# Reading the interface between a minibinder and phosphopantetheine adenylyltransferase

The starting design is a helical minibinder of 74 residues that lies across a patch of helices and loops on its target, phosphopantetheine adenylyltransferase.

Target sequence: MKIVIVSGYFNPLHGGHLDMIEAAAAMGDKLIVIVNNDKQQLLKKGKIILDESNRLRLMRALKGVDQVILSIDEDPSIIKSLEMVAGQYPGDELIFANGGDRDTEKAIPEADVCKKYNIQMRFDAGKGKPDSSTRINQATGKE

Starting binder sequence: SNDEKYYKMSKAELAQVLVDTFYKLVVNGELSDSGKLTMYEVFKQYLSDSPEISKDEKDKFNYLLDKIYELFLQ

Computed backbone of the complex, before any changes:
């Protein structure tokens, strides 16, 4: 199987997250979402909007999401969480999909673990799709 | 995208973001029946746990959540 992995805080879940999830789901056969835990949230932002229990429940409610995992990492990365997922799917093709502010490999602290476990990094989740998708988004009101 | 703006919002402003997100998911058919119930319950609890939101605003948001939940039930 082709397993796509995305991560995020989803705090709160908003339309931009939904666009990324939709794009990531289209990249493979199964979508796994790693949700950053509350410790990571406090370290990064200093407060919590929705706690991790509720953020997990919301992500599990989405049709395009096949599995949701709470991050086991204690720093802002998901390195240990990616290693855990790789161990769960040793015979599968793994893709770590990135979008938004993380559109280069150089900015990804997970690069070494992805190399170690042959996880392909993708940086185009939620970017412009083939012509038809882009034209539809821009063609509001066009014939 | 940079989510910094959400950490500067009031609880009422965040409630509006949550209601808008719920609406989008429901009308786009992106939730199962159980997922729709789960999201509805989480957002109702957020309102209940937010004493900073006035009664009038809570009444508005609860009404909107109820109407969104009822979409496509019939």
């Amino acid at each position: 199987m082709k397993i796509v992995i995305v991560s995020g805080y989803f705090n709160p879940l908003h339309g931009g997250h939904l666009d990324m999830i939709e794009a990531a789901a289209a990249m493979g056969d199964k979508l796994i979402v790693i949700v950053n835990n509350d410790k990571q949230q406090l370290l990064k932002k200093g407060k919590i909007i929705l706690d991790e229990s509720n953020r997990l429940r919301l992500m599990r409610a989405l049709k395009g999401v096949d599995q949701v995992i709470l991050s086991i990492d204690e720093d802002p990365s998901i390195i240990k969480s990616l290693e855990m997922v790789a161990g769960q799917y040793p015979g599968d093709e793994l893709i770590f999909a990135n979008g938004g502010d993380r559109d280069t490999e150089k900015a990804i602290p997970e690069a070494d673990v992805c190399k170690k476990y042959n996880i392909q990094m993708r940086f185009d989740a939620g970017k412009g799709k083939p012509d038809s998708s882009t034209r539809i988004n821009q063609a509001t009101g066009k014939e | 995208s940079n989510d910094e703006k959400y950490y500067k919002m009031s609880k009422a402003e965040l409630a509006q973001v949550l209601v808008d997100t719920f609406y989008k998911l429901v009308v786009n058919g992106e939730l199962s029946d159980s997922g729709k119930l789960t999201m509805y319950e989480v957002f109702k609890q957020y309102l209940s746990d937010s004493p900073e939101i006035s009664k009038d605003e809570k009444d508005k948001f609860n009404y909107l959540l109820d109407k969104i939940y009822e979409l496509f039930l019939q």

Near the binder's N-terminus, D3, Y6 and Y7 meet the target around P12, H14 and K47. Helix 2 sets L14, T21 and L25 against a largely nonpolar stretch that includes target P12, L13 and L18. The following loop runs past target A61 to K63, and helix 3 covers target R57 and L58.

Every structure and effect on binding described here comes from computation, not experiment. Each trial alters the best design so far, the incumbent, and is compared with it.

## The central loop and its flanking helices

Trial 1 makes the change S32T in the binder's central loop, where serine only grazes target A61 and K63. This is expected to help, and T32 joins the incumbent. Threonine rests against K63 and forms a backbone-to-backbone hydrogen bond with A61, although binder K24 loses its salt bridge to target D19 and binder L31 leaves target L62. The branched side chain may steady the loop in a shape suited to backbone pairing.

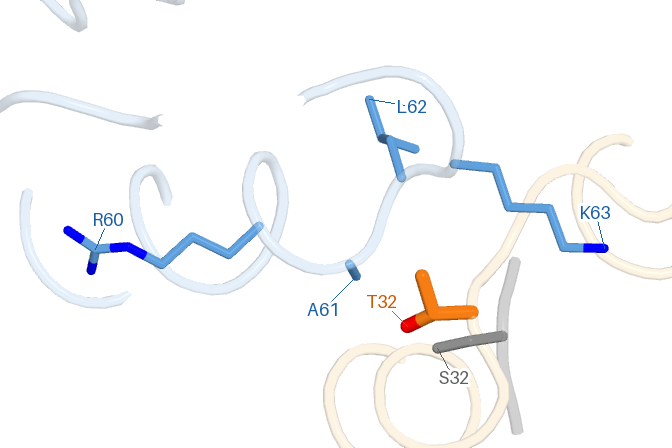
S32T beside target R60, A61, L62 and K63, with the old side chain gray, the new one orange and the target's residues blue. Each close-up shows one of several predicted models, with close polar atoms joined by dashes; the text goes by what most predictions agree on, which may be fewer bonds.

Trial 2 combines L14V, V42L and Y46H. Binder L14 touches target P12 and I49, V42 meets target N54 and L58, and Y46 leans on target L50. The set is expected to hurt and is dropped. All three replacements keep those partners, but L42 also reaches target R57, which loses its salt bridge to binder E41. That loss may matter, though no single change can be blamed.

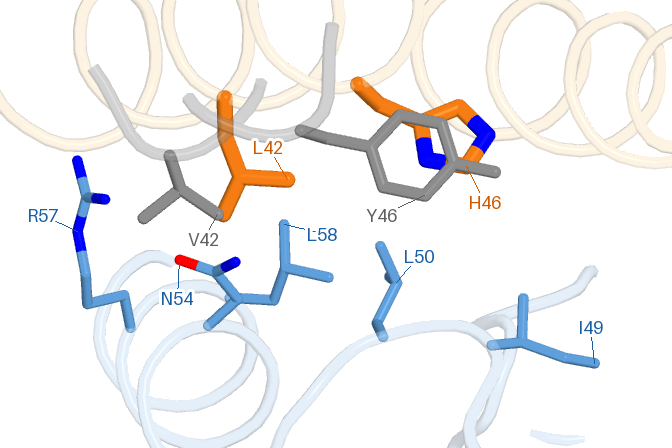
V42L and Y46H with target I49, L50, N54, R57 and L58.

Trial 3 tries G29N, at a loop glycine whose backbone hydrogen-bonds to target K63. Little difference is expected, so the incumbent stands. Asparagine keeps that bond and adds another to K63, perhaps worth little because water can satisfy the same groups.

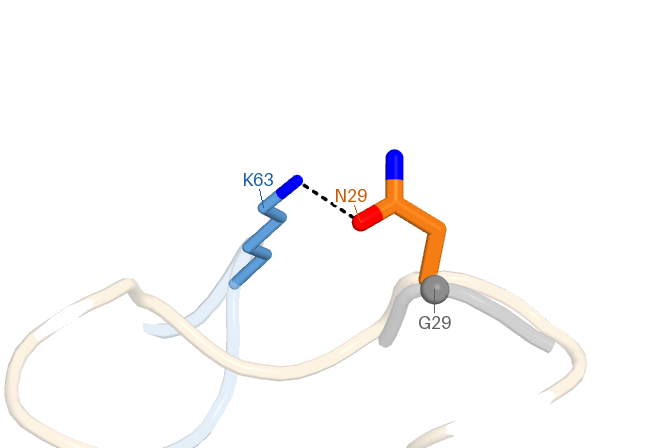
G29N next to target K63.

Trial 4 moves one residue along to E30L, where glutamate pairs its backbone with that of target K63. The change is expected neither to help nor to hurt, and is not kept. Leucine makes the same bond, which suggests that the main chain does the work here.

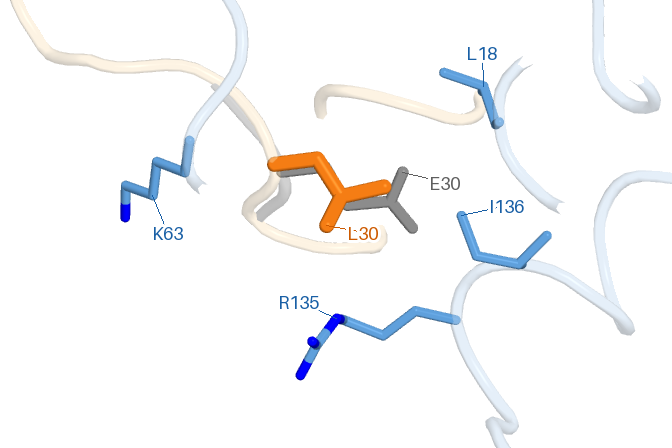
E30L with target L18, K63, R135 and I136.

Trial 5 introduces L25K in helix 2, where leucine lies against target L18 and L62. This is expected to hurt badly, and leucine stays. The variant cannot be placed reliably on the target, so its contacts are unknown. A likely reason is the cost of burying a charge between nonpolar side chains.

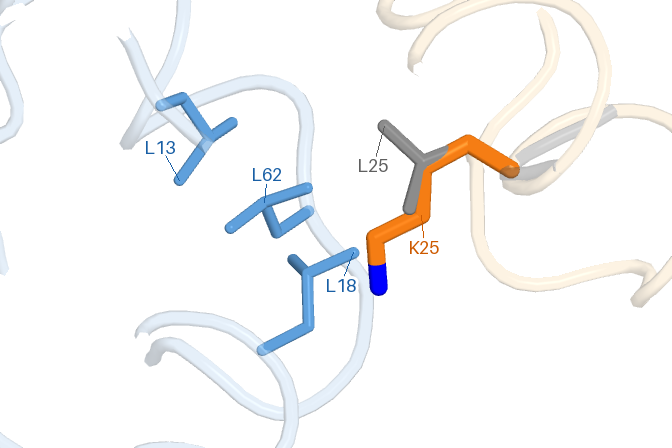
L25K, with the variant laid onto the earlier design's pose, near target L13, L18 and L62.

## The binder's ends and the central loop

Trial 6 tests Y6D in helix 1, where the tyrosine ring sits on target P12 and H14. It is expected to hurt a great deal and is discarded. Aspartate merely brushes target T140 and G141, while binder D3 loses its hydrogen bonds to target H14 and H17. The ring probably holds this end of the binder in place, a job that a short, charged side chain does poorly.

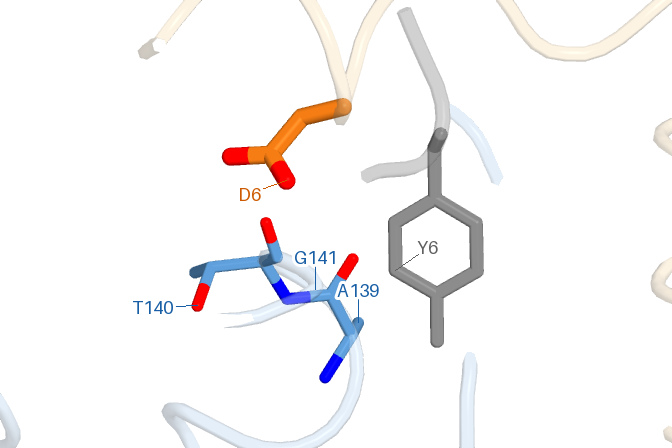
Y6D, with the old binder laid onto the new pose, near target A139, T140 and G141.

Trial 7 brings together S1D, E30L and F72A. Binder S1 touches target D101, E30 has its backbone bond to target K63, and F72 in helix 4 has no lasting target contact. Together they are expected to help, and all three enter the incumbent. L30 keeps the backbone bond, neither D1 nor A72 steadily engages the target, and binder D3 loses its packing on target H14 and its bond to H17. These contacts do not explain the gain, and E30L alone makes little difference in trial 4.

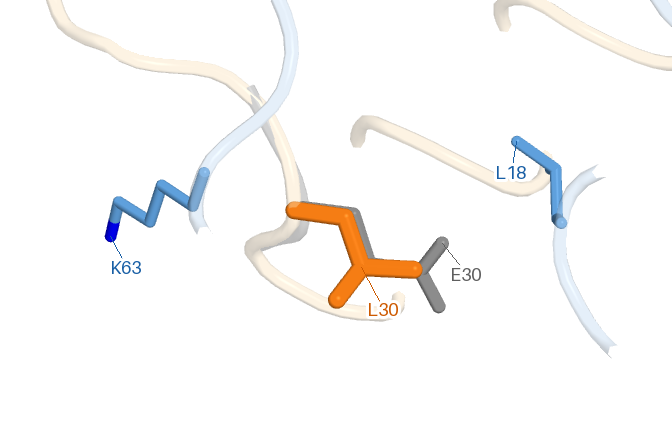
E30L beside target L18 and K63.

Trial 8 makes E4D, shortening a helix 1 side chain that just reaches target K45. No real effect is expected, and E4 remains. Aspartate does form a salt bridge with K45, but the cost of shedding water and restraining a flexible lysine may cancel the attraction.

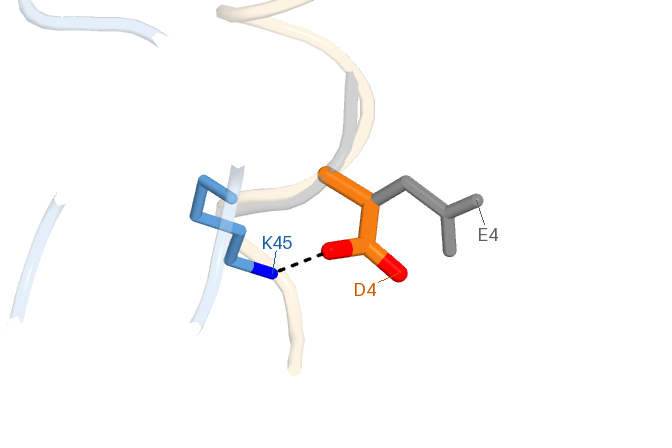
E4D, with the old binder laid onto the new pose, beside target K45.

## Helix 3 against target L58 and A61

Trial 9 makes M39K, where methionine rests on target L58. The change is expected to hurt severely and is set aside. Lysine still lies against L58, so the trouble is probably its charged tip, which has nonpolar neighbours here.

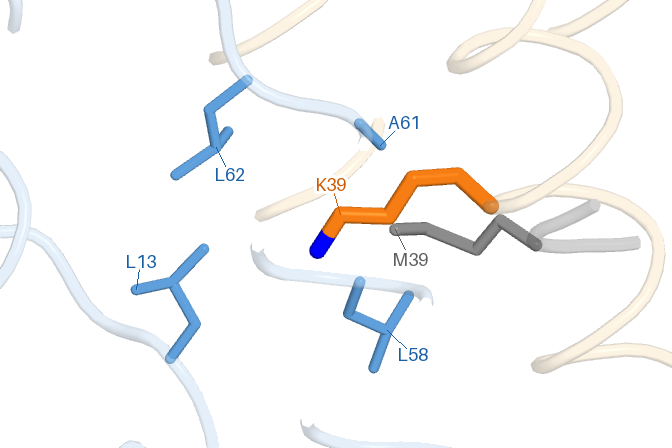
M39K among target L13, L58, A61 and L62.

Trial 10 tries G35M, one helical turn away, where glycine lightly contacts target A61. Methionine is expected to hurt greatly, leaving the incumbent as it is. The new side chain presses on A61 and may keep the helix from settling close to the target.

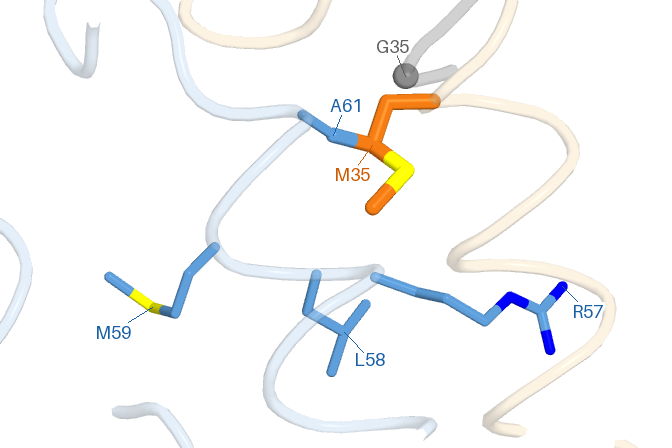
G35M with target R57, L58, M59 and A61.

Trial 11 makes G35A at the same glycine facing target A61. Even this is expected to hurt sharply, so G35 is retained. Alanine contacts A61, and binder T32 loses its backbone bond to that residue. Both substitutions suggest that there is no room here for even a methyl group.

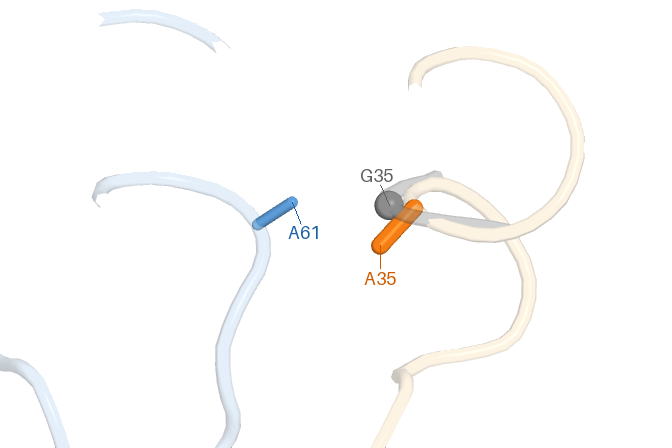
G35A opposite target A61.

## Helices 2 and 3 on the nonpolar patch

Trial 12 makes L25A, at the binder leucine that touches target L18 and L62. It is expected to help, and A25 is carried forward. Alanine only skims target L18, but binder T21 and K24 now settle against that residue, and T21 also meets target H14. A small side chain plausibly lets helix 2 sit closer, without the charge that lysine brings.

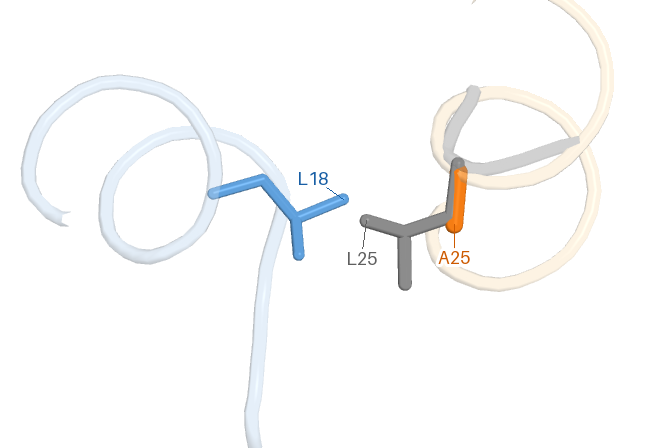
L25A, with the old binder laid onto the new pose, beside target L18.

Trial 13 combines L14M, L18E and L31F. Binder L14 lies on target P12 and I49, binder L18 grazes target P12, L13 and L50, and binder L31 rests on target A61. The combination is expected to hurt and is not adopted. M14 keeps its partners, E18 has no stable target contact, and F31 only brushes target A61 and K63, while binder T32 stops packing against K63. A charge near the nonpolar patch or a bulky ring in the loop could be responsible, but the trial cannot separate the changes.

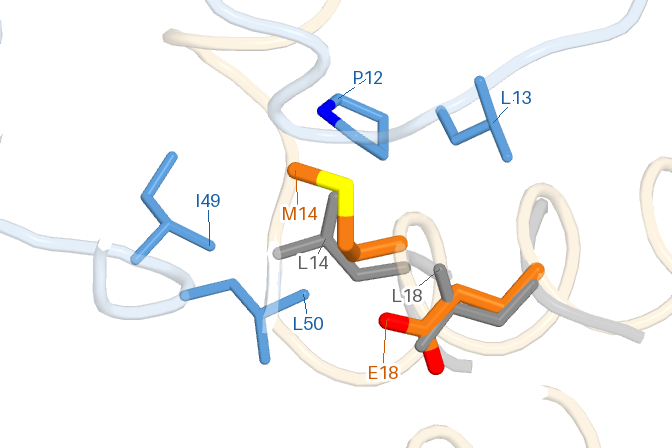
L14M and L18E with target P12, L13, I49 and L50.

Trial 14 makes M39Y, at the methionine on target L58. Predicted binding is about unchanged, so M39 stays. Tyrosine spreads over target L13, L58 and A61 and hydrogen-bonds to the L58 backbone. The site seems to tolerate bulk better than charge, although the added contacts bring no clear benefit.

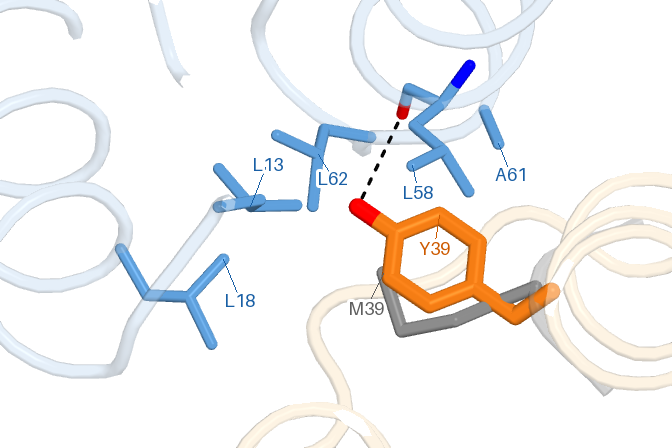
M39Y among target L13, L18, L58, A61 and L62.

Trial 15 joins K24R, A25L and V42L. Binder K24 lies along target G15 and L18, bonds to the G15 backbone and again has a salt bridge with target D19. A25 skims target L18, and V42 touches target N54 and L58. The three are expected to hurt considerably and are dropped. R24 retains only a slight touch on G15, L25 regains target L18 and L62, and L42 adds target R57. Binder Y7, L14 and T21 each lose an interaction, so the larger side chains may together unseat the binder.

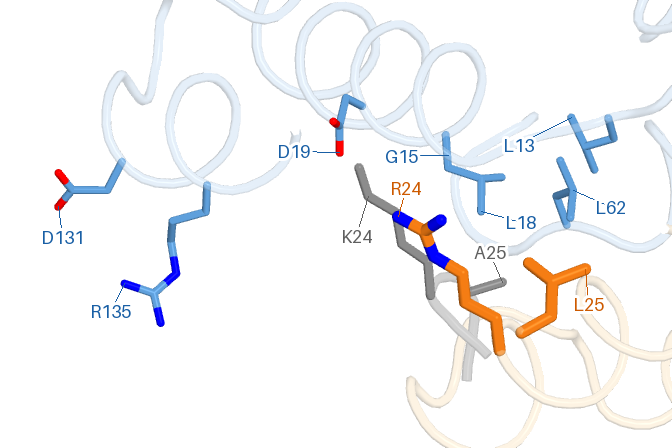
K24R and A25L with target L13, G15, L18, D19 and L62.

## Helix 1 against target K47

Trial 16 makes Y7V. Tyrosine lies against target Q41, K45, K47 and I49, hydrogen-bonds to target Q41 and the N11 backbone, and uses its own backbone to bond to K47. The expected effect is negligible, and Y7 is kept. Valine preserves only the packing and backbone bond with K47, while binder L18 gains contact with target P12. The ring's many contacts apparently contribute less than the structure suggests.

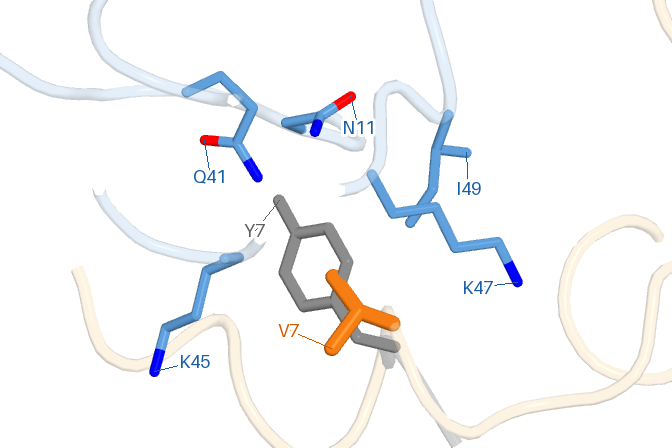
Y7V with target N11, Q41, K45, K47 and I49.

## The interface as a whole

The best design is the incumbent from trial 12, carrying S1D, L25A, E30L, S32T and F72A. Its predicted binding is far better than that of the starting design.

Final binder sequence: DNDEKYYKMSKAELAQVLVDTFYKAVVNGLLTDSGKLTMYEVFKQYLSDSPEISKDEKDKFNYLLDKIYELALQ

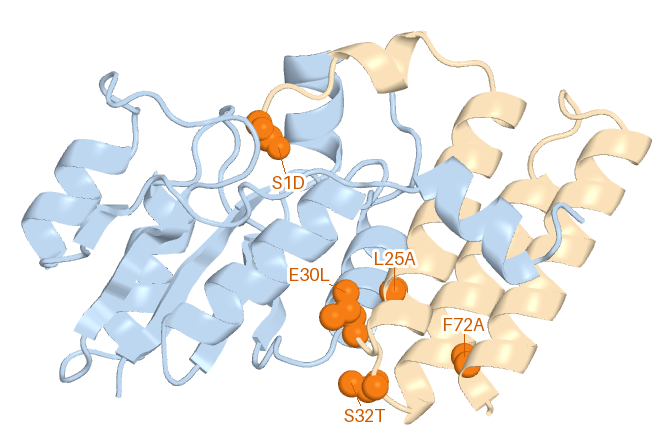
The whole final complex, with the target pale blue, the binder pale orange and the side chains that differ from the start as orange spheres.

The predictions favor a binder that lies close to this target's nonpolar surface. That means glycine at binder position 35, opposite target A61, and alanine rather than leucine at 25, with binder T21 and K24 against target L18. They also favor tyrosine at 6 over target P12 and H14, a large uncharged residue such as methionine or tyrosine at 39 on target L58, and threonine at 32, in a loop whose backbone pairs with target A61 and K63.

Binder positions 4, 7, 29 and 30 tolerate the alternatives tried, and extra polar contacts at 4 and 29 bring no predicted gain. Keeping binder L14, L18, K24, L31, V42 and Y46 is the cautious choice, since their replacements are tested only in groups. The clearest things to avoid, according to the predictions, are lysine at 25 or 39, aspartate at 6 and added bulk at 35.